# Fitting a minibinder to a Colletotrichum hypersensitive response-inducing protein

The surface this binder covers is a set of strands bordered by loops, where aromatic and aliphatic side chains lie among serines, threonines and a few charges. It belongs to the hypersensitive response-inducing protein of the fungus Colletotrichum. The binder, 91 residues long, meets it with its first two helices and the loop between them. Every structure and outcome here is computed, and none comes from a binding measurement.

Target sequence: MKFISVLLTLGGIASAAAEPTKYQLVNFYAGSGPKSSFTTYSFDIGFIADDGTVTKPARCSHLSSSNWHDGYIVSTPPTPCTVDDAYYGFLFRRVQTPEPGYLLNLTDADGGVGSTFYPQSLVYRVQNNANPNDPDPFPNYALSDPEAREVERD

Starting binder: SEREKTKEMILKIVDDVINAVDNPHFRQVRTLLEVLDQELKKVLDLVPELMDEWDEVMEALKKADSEEKRKELYKAAKKFVKKLKKVIKGN

Predicted starting complex, target first:
């Protein structure tokens, strides 16, 4: 009885109080560069705690192989944010329905999941020439959203 | 081998950095350098003499919050990756 009461108090309180319900996602970028072998992806992520502070902050940075002839932002497989600590992960993919754009799926090591959508209107063509009237033989695209987003977790 | 795959990845990133800093886009360059840092950690024994200079590049990246500091970063990064390319190809 004494042992069971102590365990339930310590374990139950910590377990019941700890689950975050939202991610914060800041400053998302996905883009290819001129003559590049890669699409680059980066963003900041963390949990939103009850007091509004961000906990377990991380920077996600990733390169997907791309063909410079295509110029499009390439989808990713499920991708860890760090090699040594795969606490967060993401998947970024192009979609056409219900409207054109990109879905970003978020994961974490405690089994949380989230999803957010970046519309095609956030995509712009990267200018690779100094004079915009000159031909640019290497069309590429980038998506950038500098704003913070709250993404529902679970 | 995993070591040879890492060397190939490093050489691809190096070529991308060299090309990127001619018409630089900061978010692209930052991500290339951040991933390069992860790859270099796997082969520190190949590049021990370069790590002080690499630490300077990563410090410049951390401080690159203005157009002028970003230009300094691009110059330092280009100089470093050209050295890195020679060392990796020589091993």
């Amino acid at each position: 009885m004494k042992f069971i009461s102590v365990l339930l108090t310590l374990g139950g309180i910590a377990s019941a109080a700890a689950e975050p319900t939202k991610y914060q996602l800041v400053n998302f970028y996905a883009g290819s560069g001129p003559k590049s072998s890669f699409t680059t992806y980066s963003f900041d992520i963390g949990f939103i705690a009850d007091d509004g502070t961000v906990t377990k902050p991380a920077r996600c940075s990733h390169l997907s192989s791309s063909n410079w002839h295509d110029g499009y932002i390439v989808s990713t497989p499920p991708t860890p944010c760090t090699v040594d600590d795969a606490y967060y992960g993401f998947l970024f993919r192009r979609v056409q329905t219900p409207e054109p754009g990109y879905l970003l799926n978020l994961t974490d090591a405690d089994g949380g999941v989230g999803s957010t959508f970046y519309p095609q209107s956030l995509v712009y063509r990267v200018q690779n020439n100094a004079n915009p009237n000159d031909p640019d033989p290497f069309p590429n695209y980038a998506l950038s959203d500098p704003e913070a987003r709250e993404v529902e977790r679970d | 081998s995993e070591r040879e795959k890492t060397k190939e990845m490093i050489l691809k990133i190096v070529d991308d950095v060299i090309n990127a800093v001619d018409n630089p886009h900061f978010r692209q360059v930052r991500t290339l350098l951040e991933v390069l840092d992860q790859e270099l950690k796997k082969v520190l024994d190949l590049v021990p003499e370069l790590m002080d200079e690499w630490d300077e590049v990563m410090e410049a990246l951390k401080k690159a919050d203005s157009e002028e500091k970003r230009k300094e970063l691009y110059k330092a990064a280009k100089k470093f990756v050209k050295k890195l390319k020679k060392v990796i190809k020589g091993n």

Each variant carries one mutation and is compared with the working design, the best one so far.

## 1. R27Q

Q: Binder R27, in helix 2, hydrogen bonds to the target's N27 and S42 and rests on its Y29. What does R27Q do?

A: The modelled interface improves, and R27Q joins the working design. Glutamine keeps a hydrogen bond to S42 and lies against N27 and Y29, while binder H25 gains a bond to target S144. A shorter, neutral side chain may sit more comfortably near the target's positive R59.

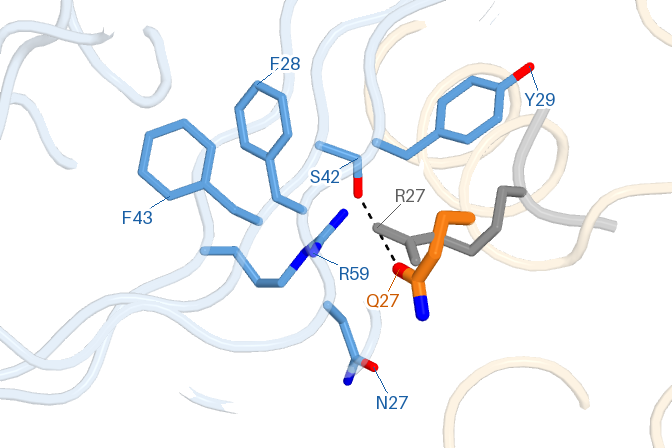
R27Q near target N27, Y29, S42 and R59, with the old side chain gray, the new one orange and target residues blue. These views use one predicted model apiece and draw its polar contacts as dashes; the text counts only contacts that most of the models share.

## 2. Q38R

Q: Further along helix 2, binder Q38 leans on target V83. How does Q38R fare?

A: It is expected to hurt. Arginine only grazes target T82, V83 and D84, forming no salt bridge with the aspartate, and binder Q27 loses its bond to target S42. The added charge seems to go unrewarded.

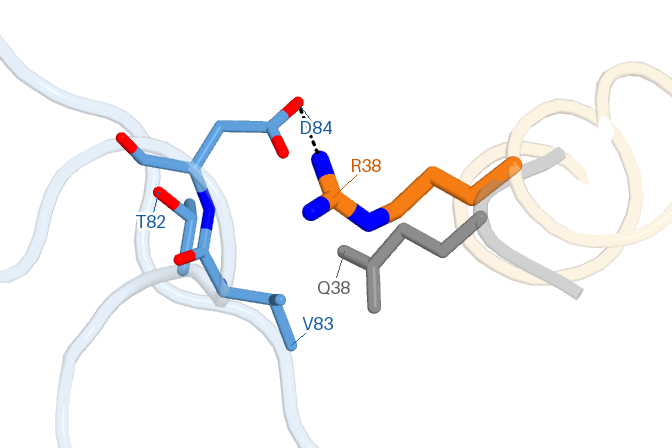
Q38R with target T82, V83 and D84.

## 3. D22Y

Q: Binder D22, late in helix 1, has no lasting contact with the target. What happens with D22Y?

A: The modelled interface deteriorates sharply, and the binder can no longer be placed with confidence. Lost contacts cannot explain this, though a bulky ring might crowd the target loop around N129.

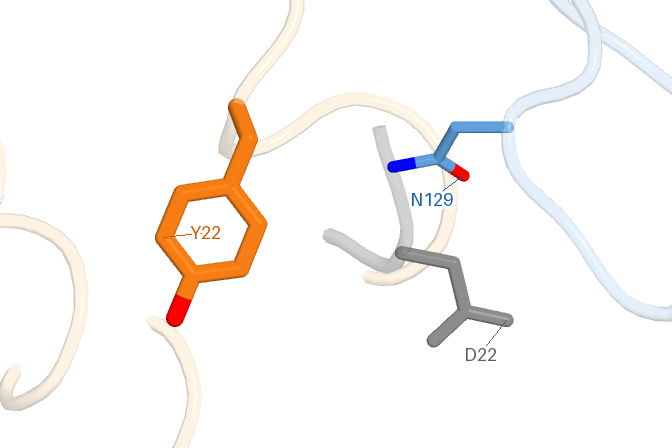
D22Y laid onto the earlier design's pose, near target N129.

## 4. D16L

Q: In helix 1, binder D16 hydrogen bonds to target S36 and to the backbone of target S37 and F38. What comes of D16L?

A: This is expected to hurt badly. Leucine touches target S36, F38 and L63 but cannot form those hydrogen bonds, and binder M9 and I13 both slip off F38. The exposed backbone here probably needs a polar partner.

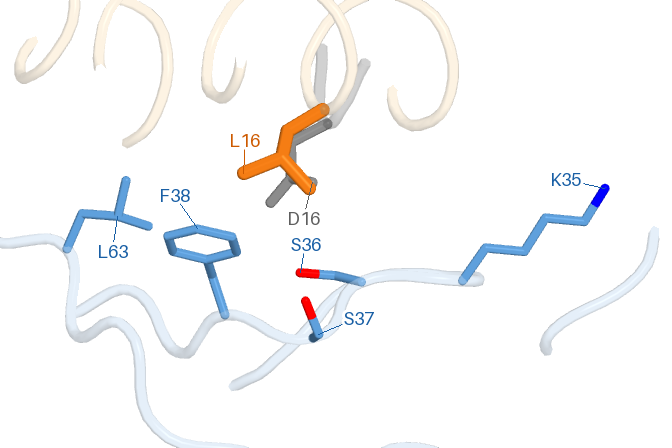
D16L with target S36, S37, F38 and L63.

## 5. M9L

Q: Binder M9, early in helix 1, sits against target F38. What is the effect of M9L?

A: The modelled interface deteriorates severely, leaving no reliable pose. Both residues are hydrophobic, so leucine's particular shape may be at fault, but there are no dependable contacts to check.

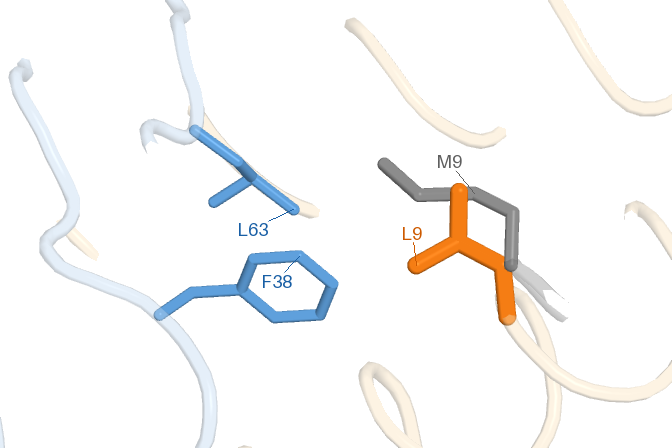
M9L laid onto the earlier design's pose, with target F38 and L63.

## 6. E34K

Q: Binder E34, in helix 2, forms a salt bridge with target R59 and a hydrogen bond with target S61. What does E34K bring?

A: The mutation is expected to hurt a great deal. Lysine makes neither interaction and merely brushes S61. Reversing the charge likely turns attraction to R59 into repulsion.

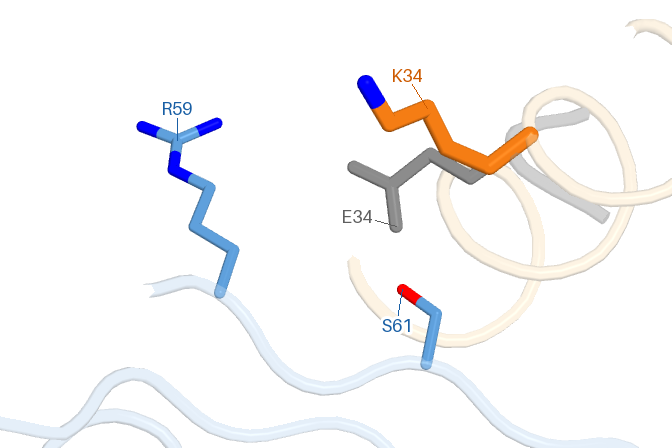
E34K with target R59 and S61.

## 7. D16H

Q: Binder D16 is hydrogen bonded to the target's stretch from S36 to F38. How does D16H compare?

A: The modelled interface deteriorates. The binder adopts a different pose, with histidine against target P77 and P78. Together with the leucine result, this suggests that the small carboxylate helps hold the original arrangement, and that polarity alone is not enough.

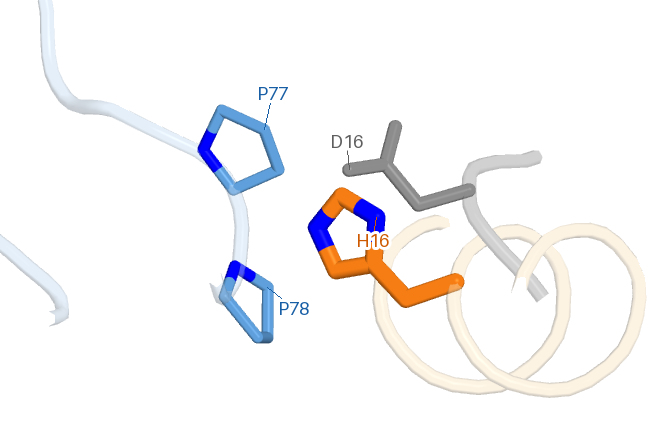
D16H with target P77 and P78, the old binder laid onto the new pose.

## 8. L32I

Q: Binder L32, in helix 2, nestles against target T40 and L63. What follows from L32I?

A: It is expected to hurt considerably. Isoleucine hardly reaches either residue, and binder D16 loses its bond to the backbone of target F38. Branching closer to the helix probably leaves too little bulk where the target needs it.

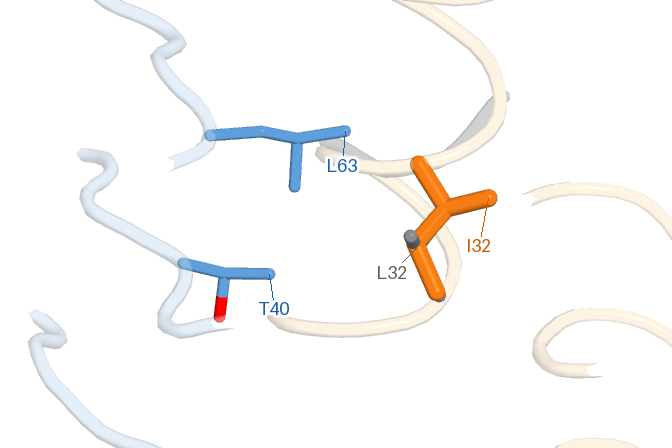
L32I with target T40 and L63.

## 9. H25M

Q: In the loop between the helices, binder H25 touches target Y29 and hydrogen bonds to target S144. What does H25M do?

A: The modelled interface deteriorates. Methionine settles on target V126 instead, and binder Q27 loses its bond to target S42. Histidine's ability to both pack and hydrogen bond may be what suits this spot.

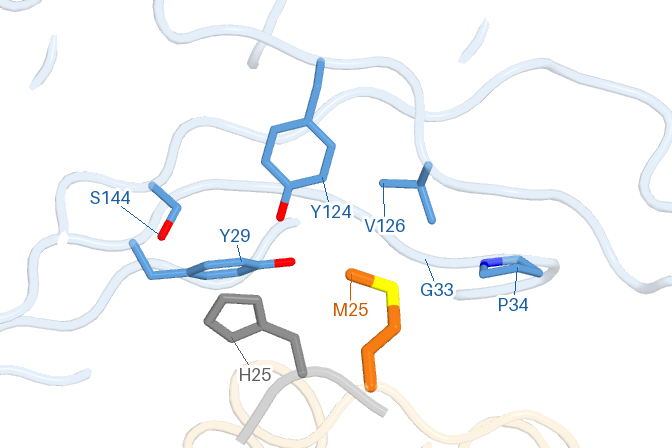
H25M with target Y29, V126 and S144.

## 10. Q28L

Q: Binder Q28, in helix 2, lies against target Y29 and T40. How does Q28L turn out?

A: It is expected to hurt substantially. Leucine keeps both contacts and adds target G33, but binder I13 loses target F38 and binder D16 loses target S37. A branched, nonpolar side chain here may nudge helix 1 out of position.

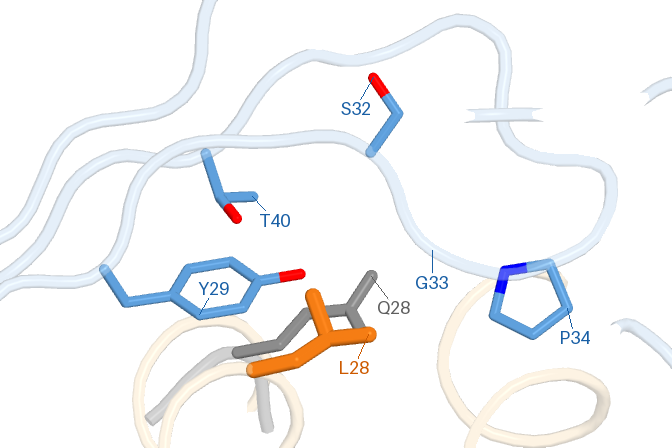
Q28L with target Y29, G33 and T40.

## 11. P24G

Q: Binder P24, in the connecting loop, makes no steady contact with the target. What happens with P24G?

A: This one is expected to help, and the working design now carries R27Q and P24G. Glycine makes no lasting contact either, but its neighbours rearrange. Binder N19 bonds to the backbone of target K35, and binder N23 meets target P34 and bonds through its own backbone to target N129. Binder H25 lets go of target Y29 and S144. Replacing rigid proline probably frees the end of helix 1 to reach the target's loops.

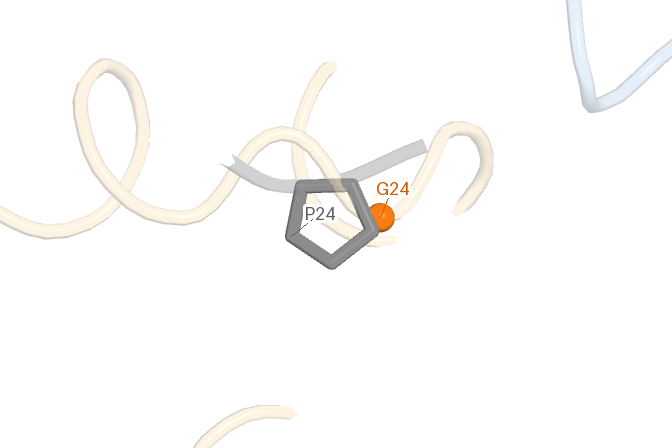
P24G, with no target residue close enough to be drawn.

## 12. K41R

Q: Binder K41, in helix 2, forms a salt bridge with target D84. What comes of K41R?

A: The modelled interface is about as good as before, so lysine stays. Arginine holds no steady contact, which suggests that this bridge contributes little.

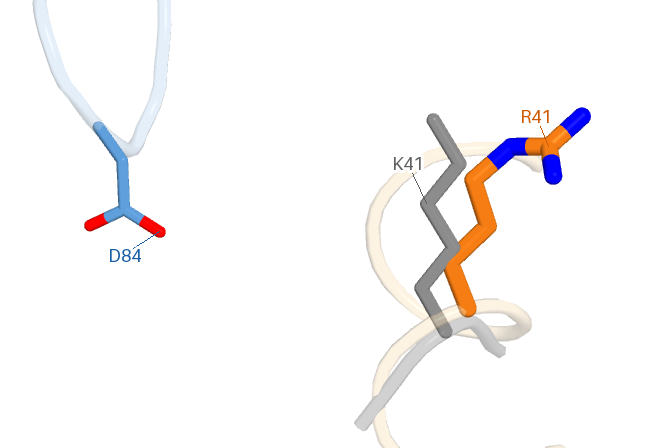
K41R with target D84.

## 13. N23S

Q: At the end of helix 1, binder N23 touches target P34 and hydrogen bonds to the backbone of target N129 and A130. What is the effect of N23S?

A: The modelled interface deteriorates. Serine bonds to target N128 and keeps the link from its own backbone to N129, but asparagine's other contacts vanish, as does the bond from binder N19 to target K35. Serine is probably too short to span both loops.

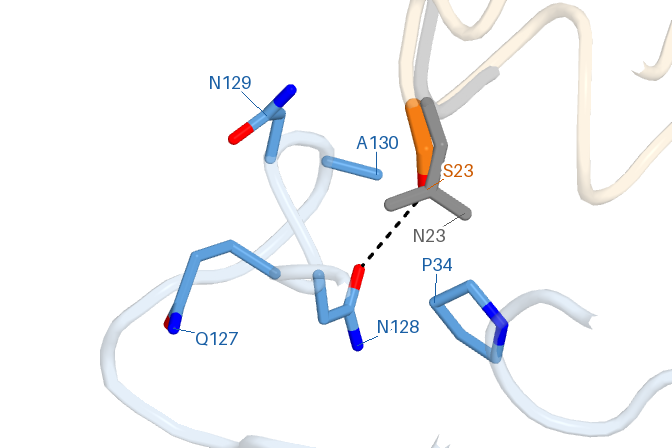
N23S with target P34, N128, N129 and A130.

## 14. Q38F

Q: Binder Q38 now only skims target S61, T82 and V83. How does Q38F fare?

A: It is expected to make little difference and is not kept. The ring finds no steady partner. This position appears to offer little packing, so arginine's earlier cost may owe more to charge than to bulk.

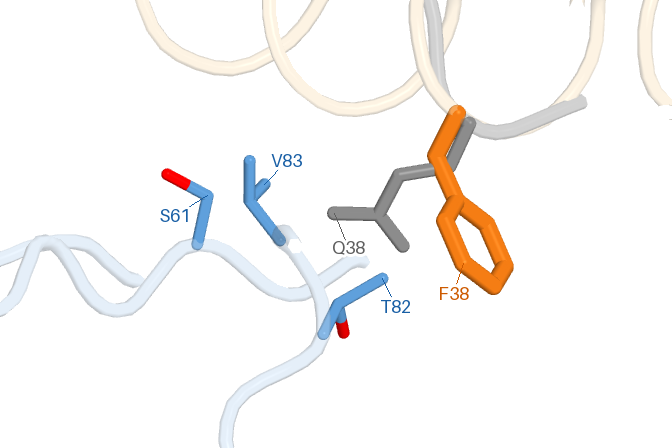
Q38F with target S61, T82 and V83.

## 15. R30S

Q: Binder R30, in helix 2, rests against target R59, putting two positive charges close together. What does R30S do?

A: The modelled interface holds level, and the working design keeps arginine. Serine scarcely touches R59, so any relief from repulsion may be offset by lost packing.

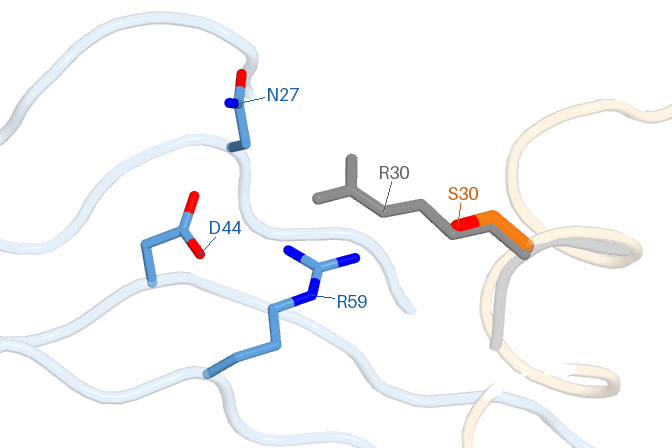
R30S with target N27, D44 and R59.

## 16. M9I

Q: Binder M9 now contacts both F38 and L63 on the target. What follows from M9I?

A: No real change is expected, and methionine stays. Isoleucine only grazes F38, while binder K12 picks up target S37. Methionine is evidently replaceable in the model. The contacts do not explain why leucine did so much worse, though it was tried before P24G.

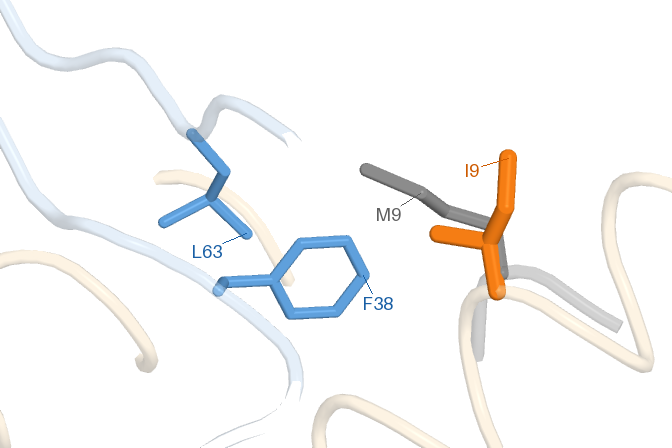
M9I with target F38 and L63.

## 17. N23V

Q: Binder N23 links target P34 with the backbone of target N129 and A130. How does N23V compare?

A: It is expected to hurt. Valine touches target P34, Q127 and A130 but makes no hydrogen bonds, and binder H25 loses its bond to the backbone of Q127. Taken with serine, this suggests the site wants both the reach and the amide of asparagine.

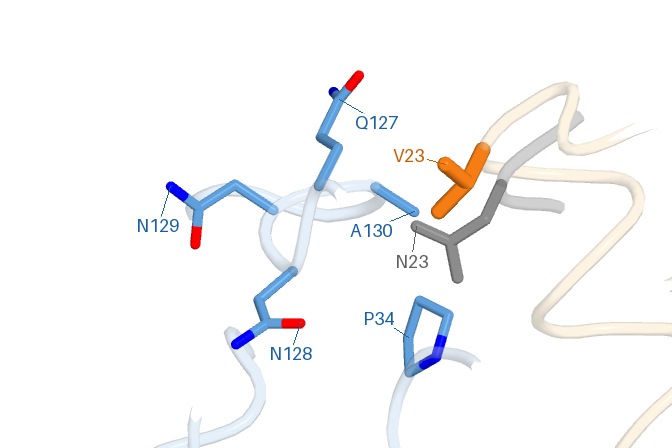
N23V with target P34, Q127, N129 and A130.

## 18. E34K

Q: With P24G in place, binder E34 still pairs with target R59 and bonds to target S61. What does E34K do in this setting?

A: The modelled interface deteriorates again, though less steeply. Lysine once more only brushes S61, supporting the idea that R59 wants a negative partner.

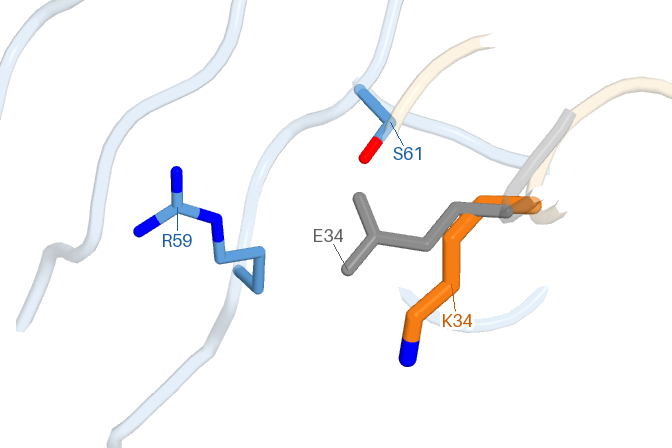
E34K with target R59 and S61.

## The resulting design

The best design carries R27Q and P24G. Its modelled interface is confident and greatly improved over the start.

Final binder: SEREKTKEMILKIVDDVINAVDNGHFQQVRTLLEVLDQELKKVLDLVPELMDEWDEVMEALKKADSEEKRKELYKAAKKFVKKLKKVIKGN

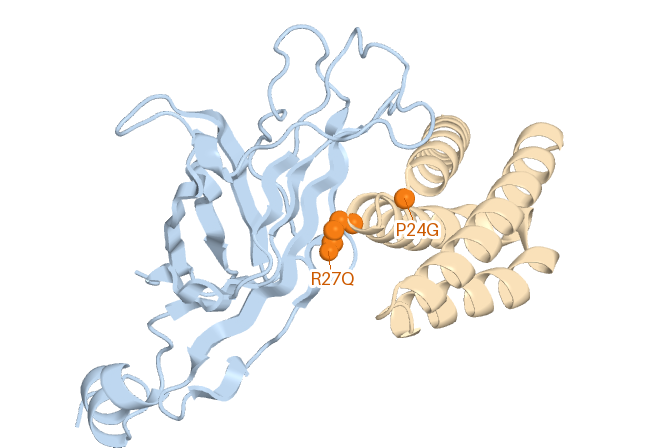
The whole final complex, with the target pale blue, the binder pale orange and the side chains that differ from the start as orange spheres.

## What this target wants

The predictions favor hydrophobic cover for target F38 and L63, supplied by binder M9, I13, L32 and V35. Shape matters: position 32 prefers leucine to isoleucine, while position 9 tolerated isoleucine and fared badly with leucine.

Around that patch, they favor well-matched polar groups. Binder D16 engages the backbone of target S37 and F38, binder N23 the backbone of target N129 and A130, and binder E34 the target's R59 and S61. Binder Q28 bonds to target Y29 and S32, and binder T31, never varied, to target S42. Glutamine suits binder position 27, beside target Y29, and the connecting loop does best with glycine at 24 and histidine at 25.

The changes to avoid on the binder, by these predictions, are hydrophobic replacements at 16, 23, 25 and 28, histidine at 16, serine at 23, tyrosine at 22, lysine at 34 and arginine at 38. Serine at 30, phenylalanine at 38 and arginine at 41 are tolerated but bring no expected gain.